# Mutating a minibinder against a GNAT-family toxin

Target, the GNAT-family toxin component of a toxin-antitoxin system from the Rhizobium/Agrobacterium group: MVAAFSSQRCLLCSPQERDLAQLVALRTDPHVRRYLGGPVSTEQSEARATLVISESGSHAVWAVHLKAVAPNCIGLVHIGPHHDEPDPELSYEFSPTVWGKGIAMEALQAVLTHAFDSLGHTRLVSETQAANLASRRLLERLGMKSEKTLERFGAEQVIYAIHRQPAG

Starting minibinder, 71 residues: MEEIELTEEELEELAKLYRKSYGKEKVSAEEIFEKITPKEIDEVLAEIEDEELAVKIQKAYVQWRQKNKPF

The predicted pose of the binder on its target:
Amino acid sequence: MVAAFSSQRCLLCSPQERDLAQLVALRTDPHVRRYLGGPVSTEQSEARATLVISESGSHAVWAVHLKAVAPNCIGLVHIGPHHDEPDPELSYEFSPTVWGKGIAMEALQAVLTHAFDSLGHTRLVSETQAANLASRRLLERLGMKSEKTLERFGAEQVIYAIHRQPAG
Amino acid sequence: MEEIELTEEELEELAKLYRKSYGKEKVSAEEIFEKITPKEIDEVLAEIEDEELAVKIQKAYVQWRQKNKPF
Repeated sequence: MVAAFSSQRCLLCSPQERDLAQLVALRTDPHVRRYLGGPVSTEQSEARATLVISESGSHAVWAVHLKAVAPNCIGLVHIGPHHDEPDPELSYEFSPTVWGKGIAMEALQAVLTHAFDSLGHTRLVSETQAANLASRRLLERLGMKSEKTLERFGAEQVIYAIHRQPAG
Repeated sequence: MEEIELTEEELEELAKLYRKSYGKEKVSAEEIFEKITPKEIDEVLAEIEDEELAVKIQKAYVQWRQKNKPF
């Protein structure tokens, strides 16, 4: 299990069995999945969530909970290998119930701080569809900068990167 | 039995999609589960129109990882 940490409103902790229903809901939601290949069936989502929970100790993965109503999983954040880039990739999904409230920004800022300060990363990347303007704005507000584009799954992707604050 | 076995054709279909999607490696059907990550398989399976096949592959991959990848 990875260490838990917090932002002002969120607790980020290893996904657990109590999160199963909400993890399934993220992947079955057509709005969450709009730029991720569309909604996934409940049965497929359950299989995937089971894997996320069982592997949480060997991956940098966090369920995001709202502290005020915990347990209340409203998102999932992962840092893992990117196929093309040598640097670890930040990926995330958040429930529409928390969109537009600054929750994703706050949680992802805490993850970036944790990745740099505790996990020892010096650079992270994130890939999003060029058309996903909300995600692009979020990544840019986090301080990430676009570095290149490529085509994947019939859609243009943008790869963003961020360095740990330059001491060097 | 609830063991899920993919045919060579099913594994090759997954491997073909993986190679096309990430444009990179010469990855055989035999190697696909070793090479593909959980995030990558989610992305590839979203491109499969046959939902029953996508479910079958996802379940087979989960079973394979539970047997073969220490956590």

The site centered on the target's helical stretch from E43 to S58, which faced binder helices 3 and 4. Binder helix 1 lay against target H83, R152 and F153. Nothing was measured: all structures and outcomes came from a predictive model. Each trial was built on the baseline, the best design up to that point.

## Trial 1: Y22→F

The predicted effect of Y22→F on binding was strongly unfavorable. In binder helix 1, Y22 had rested against target H83 and R152. Phenylalanine kept the ring and removed only the hydroxyl, but the complex could no longer be modelled with confidence, leaving no reliable contacts to explain the drop. The starting design remained the baseline.

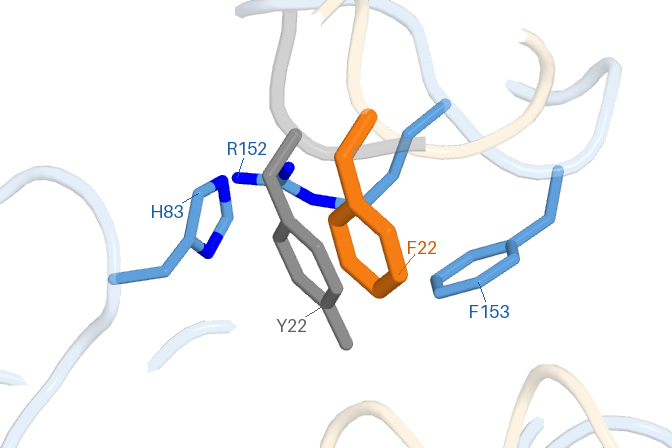
Y22→F near target H83, R152 and F153, with the old side chain gray, the new one orange and target residues blue. The close-ups each come from a single predicted structure, whose polar contacts are dashed; only those that persist from model to model count as bonds in the text.

## Trial 2: Q66→I

The Q66→I mutant was predicted to bind far more avidly than the baseline. Q66, in helix 4, had only grazed target T50 and S54, whereas isoleucine settled against S54. A branched, nonpolar side chain probably fitted this helical surface better than a flexible amide. Binder Q58 also reached target R48, although a few contacts elsewhere lapsed. I66 was carried forward.

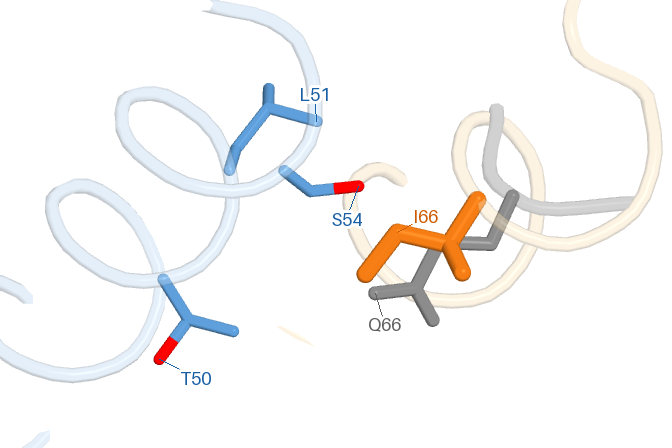
Q66→I beside target T50, L51 and S54.

## Trial 3: I4→T

With I4→T, the binder was expected to bind about equally well. Neither side chain at this N-terminal loop position made lasting contact with the target, so the added polarity apparently mattered little. The baseline kept I4.

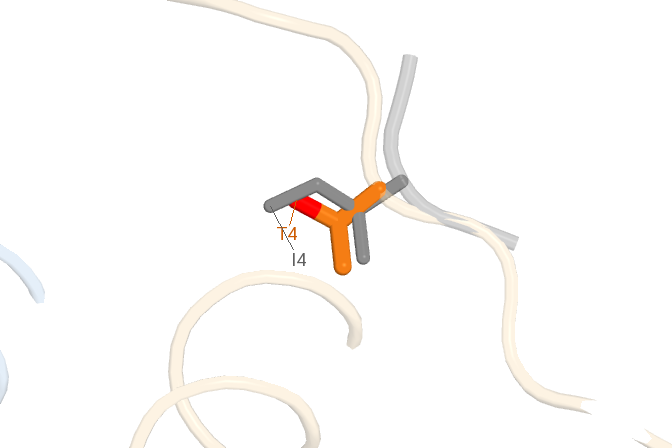
I4→T, with no target residue near enough to draw.

## Trial 4: S21→G + Q58→M

The S21→G + Q58→M variant was a better predicted binder than the baseline. In helix 1, S21 had leaned on target F153, while glycine made a backbone hydrogen bond to target R152 instead. In helix 4, methionine lay against target Q44 and R48 as glutamine had, perhaps suiting the aliphatic parts of their side chains. Binder E51 also gained a hydrogen bond to target S41. Neither mutation could be credited separately, and both entered the baseline.

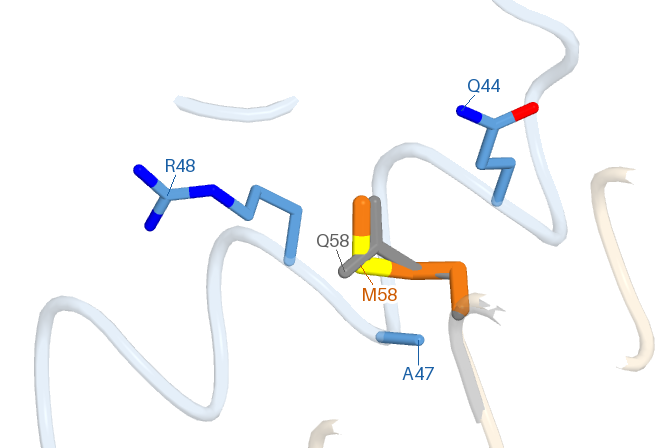
Q58→M beside target Q44, A47 and R48.

## Trial 5: E43→Y + I66→H

The computed effect of E43→Y + I66→H was unfavorable. Binder E43, in helix 3, had been only loosely in touch with target H83, R152 and F153, and tyrosine lay against target L36 instead. Histidine replaced the packing of I66 on target S54 with a hydrogen bond. That may have been a poor trade, consistent with trial 2, but the tyrosine could also have been responsible. Both were dropped.

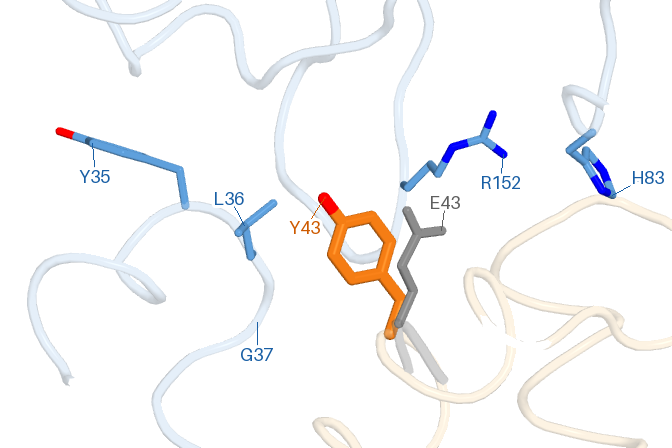
E43→Y among target Y35, L36, G37, H83 and R152.

## Trial 6: M58→E

The M58→E mutant was expected to bind much as the baseline did. Glutamate preserved the packing against target Q44 and R48, hydrogen-bonded to Q44 and formed salt bridges with target R27 and R48. Meanwhile, binder D42 lost R48 and picked up target R33. The two acids may have competed for one arginine, rearranging charge pairs without a net benefit. M58 stayed.

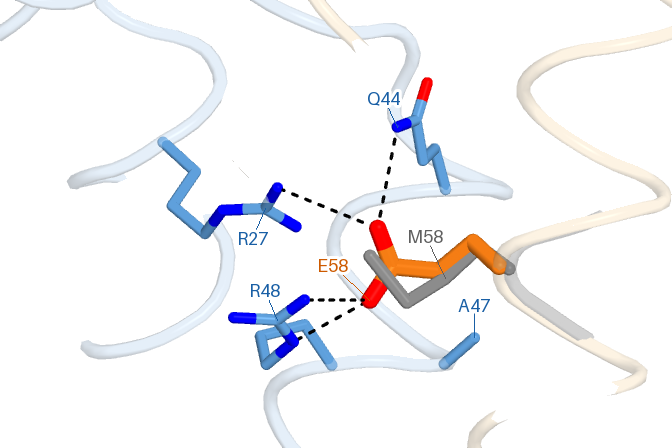
M58→E among target R27, Q44, A47 and R48.

## Trial 7: Y22→S

Making Y22→S left predicted binding about the same. Serine gave up the ring's packing against target H83 and R152 but made a backbone hydrogen bond to R152. Binder G21 switched its hydrogen bond to the backbone of target F153, and binder K24 bonded to the backbone of H83. These main-chain contacts may have compensated for the missing ring. The baseline was unchanged.

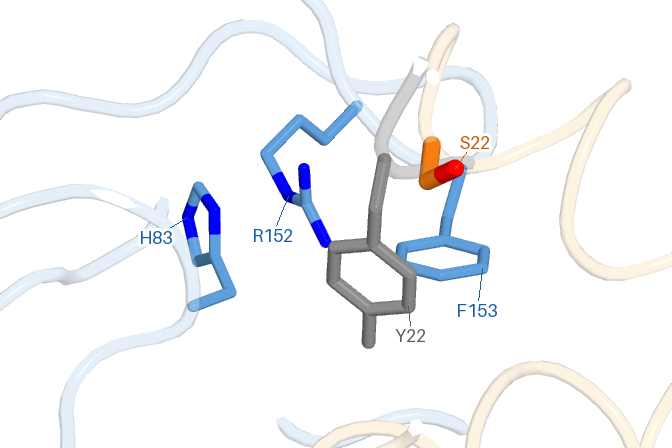
Y22→S near target H83, R152 and F153.

## Trial 8: Y22→F + A54→K

Y22→F + A54→K made a better binder than the baseline, according to the prediction. F22 kept the contacts with target H83 and R152 and added a backbone hydrogen bond to H83. In helix 4, lysine was long enough to lie against target Q44, which alanine had scarcely reached. Binder K20 also met target F153.

Y22→F alone had fared very poorly in trial 1, so its effect seemed to depend on context, whether K54 or the mutations adopted in between. The share owed to each new side chain was unresolved, and both were carried forward.

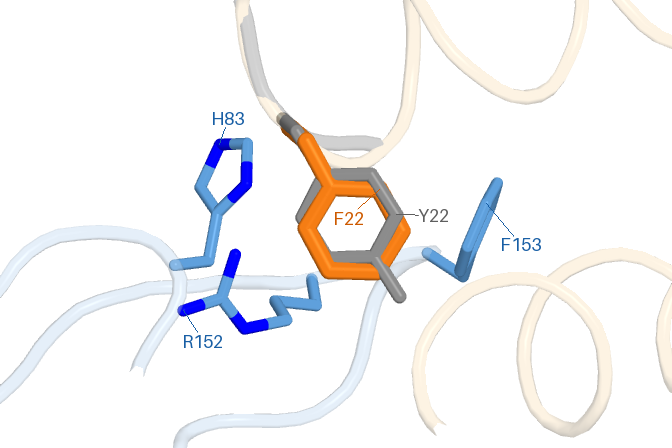
Y22→F beside target H83, R152 and F153.

## Trial 9: D42→P

For D42→P, the modelled effect on binding was strongly unfavorable. In helix 3, D42 had formed salt bridges with target R27 and R48. Proline still touched R48 but could pair with neither charge, and, lacking a backbone amide hydrogen, it may also have strained the helix. Losing only the R48 bridge had been tolerated in trials 6 and 7, which suggested that the cost came from losing both, from the backbone, or from the two together. D42 was retained.

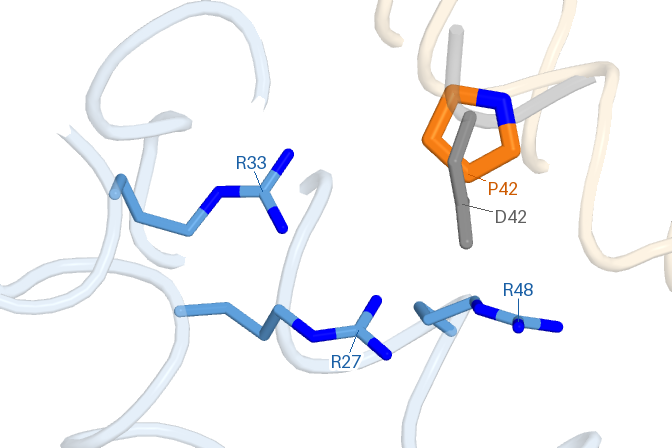
D42→P near target R27, R33 and R48.

## Trial 10: Y61→I

The Y61→I mutant was predicted to bind far less avidly than the baseline. Y61, in helix 4, had just brushed target L51, and isoleucine made no steady contact. That small loss hardly explained the outcome, but binder P38, K54 and I66 also came away from target L51, Q44 and S54, respectively. The aromatic ring may have helped hold helices 3 and 4 in register with the target. Y61 was kept.

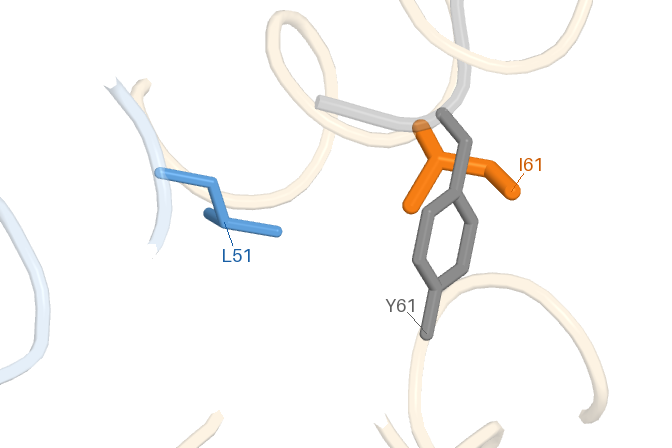
Y61→I near target L51.

## Trial 11: E40→Y

With E40→Y, the binder was expected to bind worse. E40, in helix 3, had packed against target H83 and hydrogen-bonded to it. Tyrosine touched H83 and R152 and formed hydrogen bonds to target E127 and R152. Despite these additions, binder G21 lost its bond to R152 and contacts around target F153 were rearranged, so the bulky ring may have crowded helix 1. The mutation was discarded.

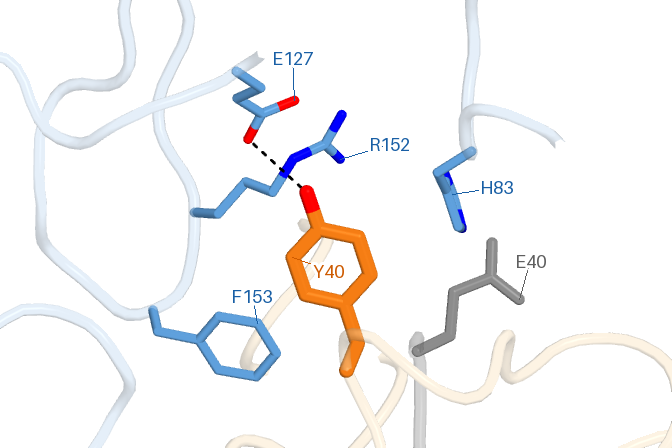
E40→Y among target H83, E127, R152 and F153.

## Trial 12: K24→R

In the prediction, the K24→R variant was about as good a binder as the baseline. From the loop after helix 1, both long, basic side chains rested on target H83, and the guanidinium group found no new partner. K24 remained.

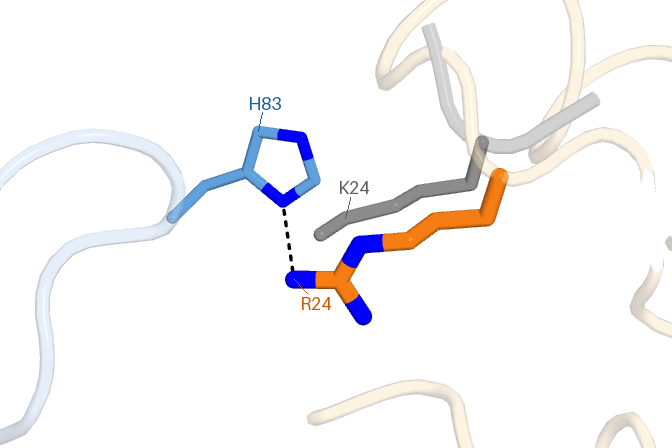
K24→R beside target H83.

## Trial 13: K39→A

The computed effect of K39→A was essentially null. Truncating this helix 3 lysine removed its packing and salt bridge with target E89, leaving an alanine that only skimmed target R48. Binder E43 gained a salt bridge with target R152, which may have offset the loss, or the E89 pair may have contributed little. The baseline kept K39.

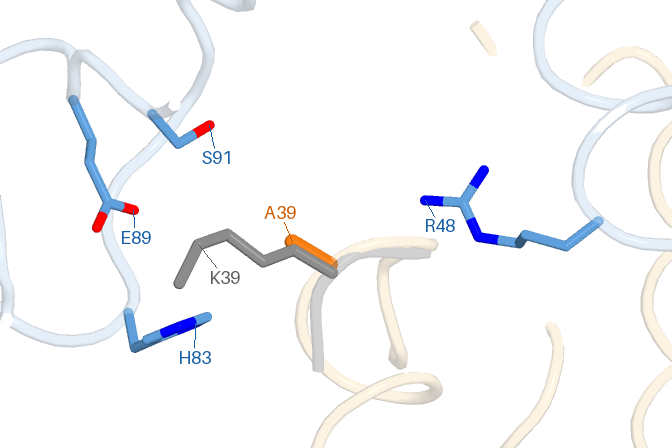
K39→A near target R48, H83, E89 and S91.

## Trial 14: F22→L + F71→I

The F22→L + F71→I mutant was expected to bind about as avidly as the baseline. Leucine still lay against target H83 and R152, though without the backbone hydrogen bond to H83. At the binder's C-terminus, isoleucine held on to target E55 and S58 but not H59. Aliphatic side chains seemed adequate substitutes for both rings, although opposing effects could not be excluded. Neither was adopted.

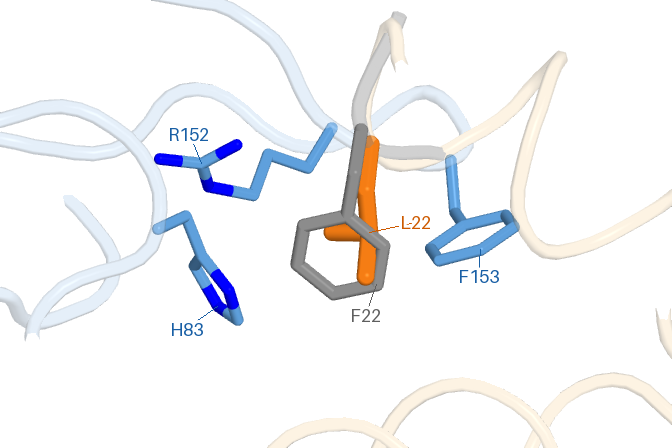
F22→L beside target H83, R152 and F153.

## Trial 15: L17→F + K59→D

Making L17→F + K59→D weakened predicted binding. In helix 1, both leucine and phenylalanine made only glancing contact with target F153. In helix 4, K59 had packed against target E43 and formed a salt bridge with it, whereas the shorter, acidic aspartate merely grazed target A47. The charge reversal was a plausible cause, but binder K20 and G21 also lost contacts, and the two mutations were not separated. Both were dropped.

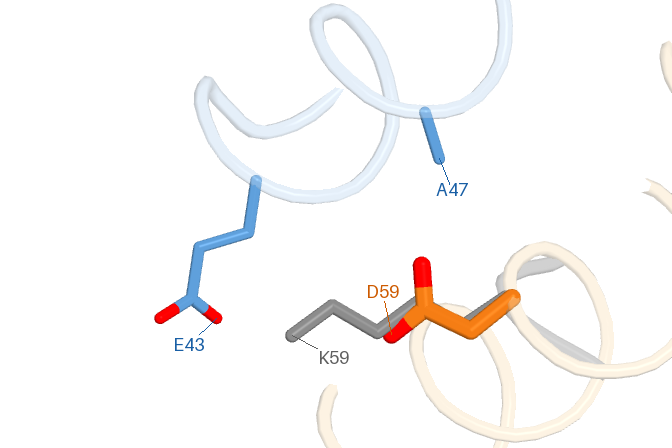
K59→D near target E43 and A47.

## Trial 16: E13→L

The E13→L variant was modelled as roughly the equal of the baseline in binding. This helix 1 position had no stable contact with the target before or after, so the new hydrophobic side chain presumably had nothing there to bury itself against. E13 stayed.

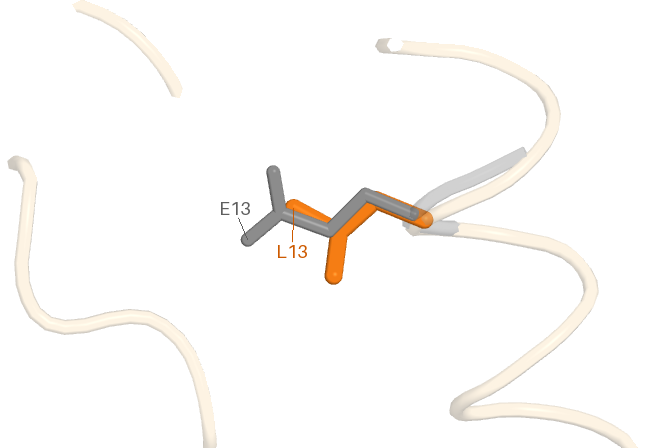
E13→L, with no target residue close enough to show.

## The best design

The best design came from trial 8 and carried S21→G + Y22→F + A54→K + Q58→M + Q66→I. It had a confidently modelled interface and was predicted to bind far better than the starting minibinder.

Final sequence: MEEIELTEEELEELAKLYRKGFGKEKVSAEEIFEKITPKEIDEVLAEIEDEELKVKIMKAYVQWRIKNKPF

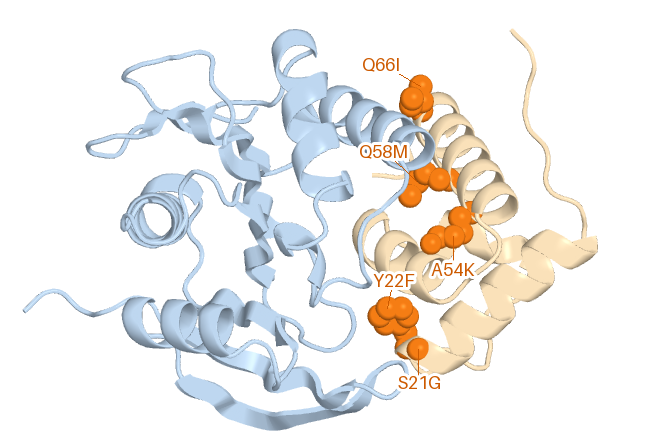
The final complex, with the target pale blue, the binder pale orange and side chains that differ from the start as orange spheres.

## What the target wants from a binder

The predictions favored close packing along the target's E43–S58 helical stretch, supported by complementary charges. The clearest gain came from a branched hydrophobic residue at binder position 66, against target S54. Binder P38, V62 and R65 covered target L51, and Y61 appeared important despite little direct contact. Long side chains at binder positions 54 and 58 reached target Q44, with methionine and glutamate comparable at 58. The models also favored keeping an acid at binder 42, facing target R27 and R48, and, less certainly, a base at binder 59, facing target E43.

Around target H83, R152 and F153, the best design used backbone hydrogen bonds from binder G21 and F22, together with a hydrogen bond from the binder's E40. Position 22 accepted several side chains, depending on the background. The substitutions tried at binder 4, 13, 24 and 39 changed little.

The predictions argued against proline at binder 42, isoleucine at 61 and tyrosine at 40. They also cast doubt on histidine at 66 and aspartate at 59, each seen only in a double mutant. Extra hydrogen bonds or salt bridges did not reliably improve predicted binding when existing contacts gave way to them.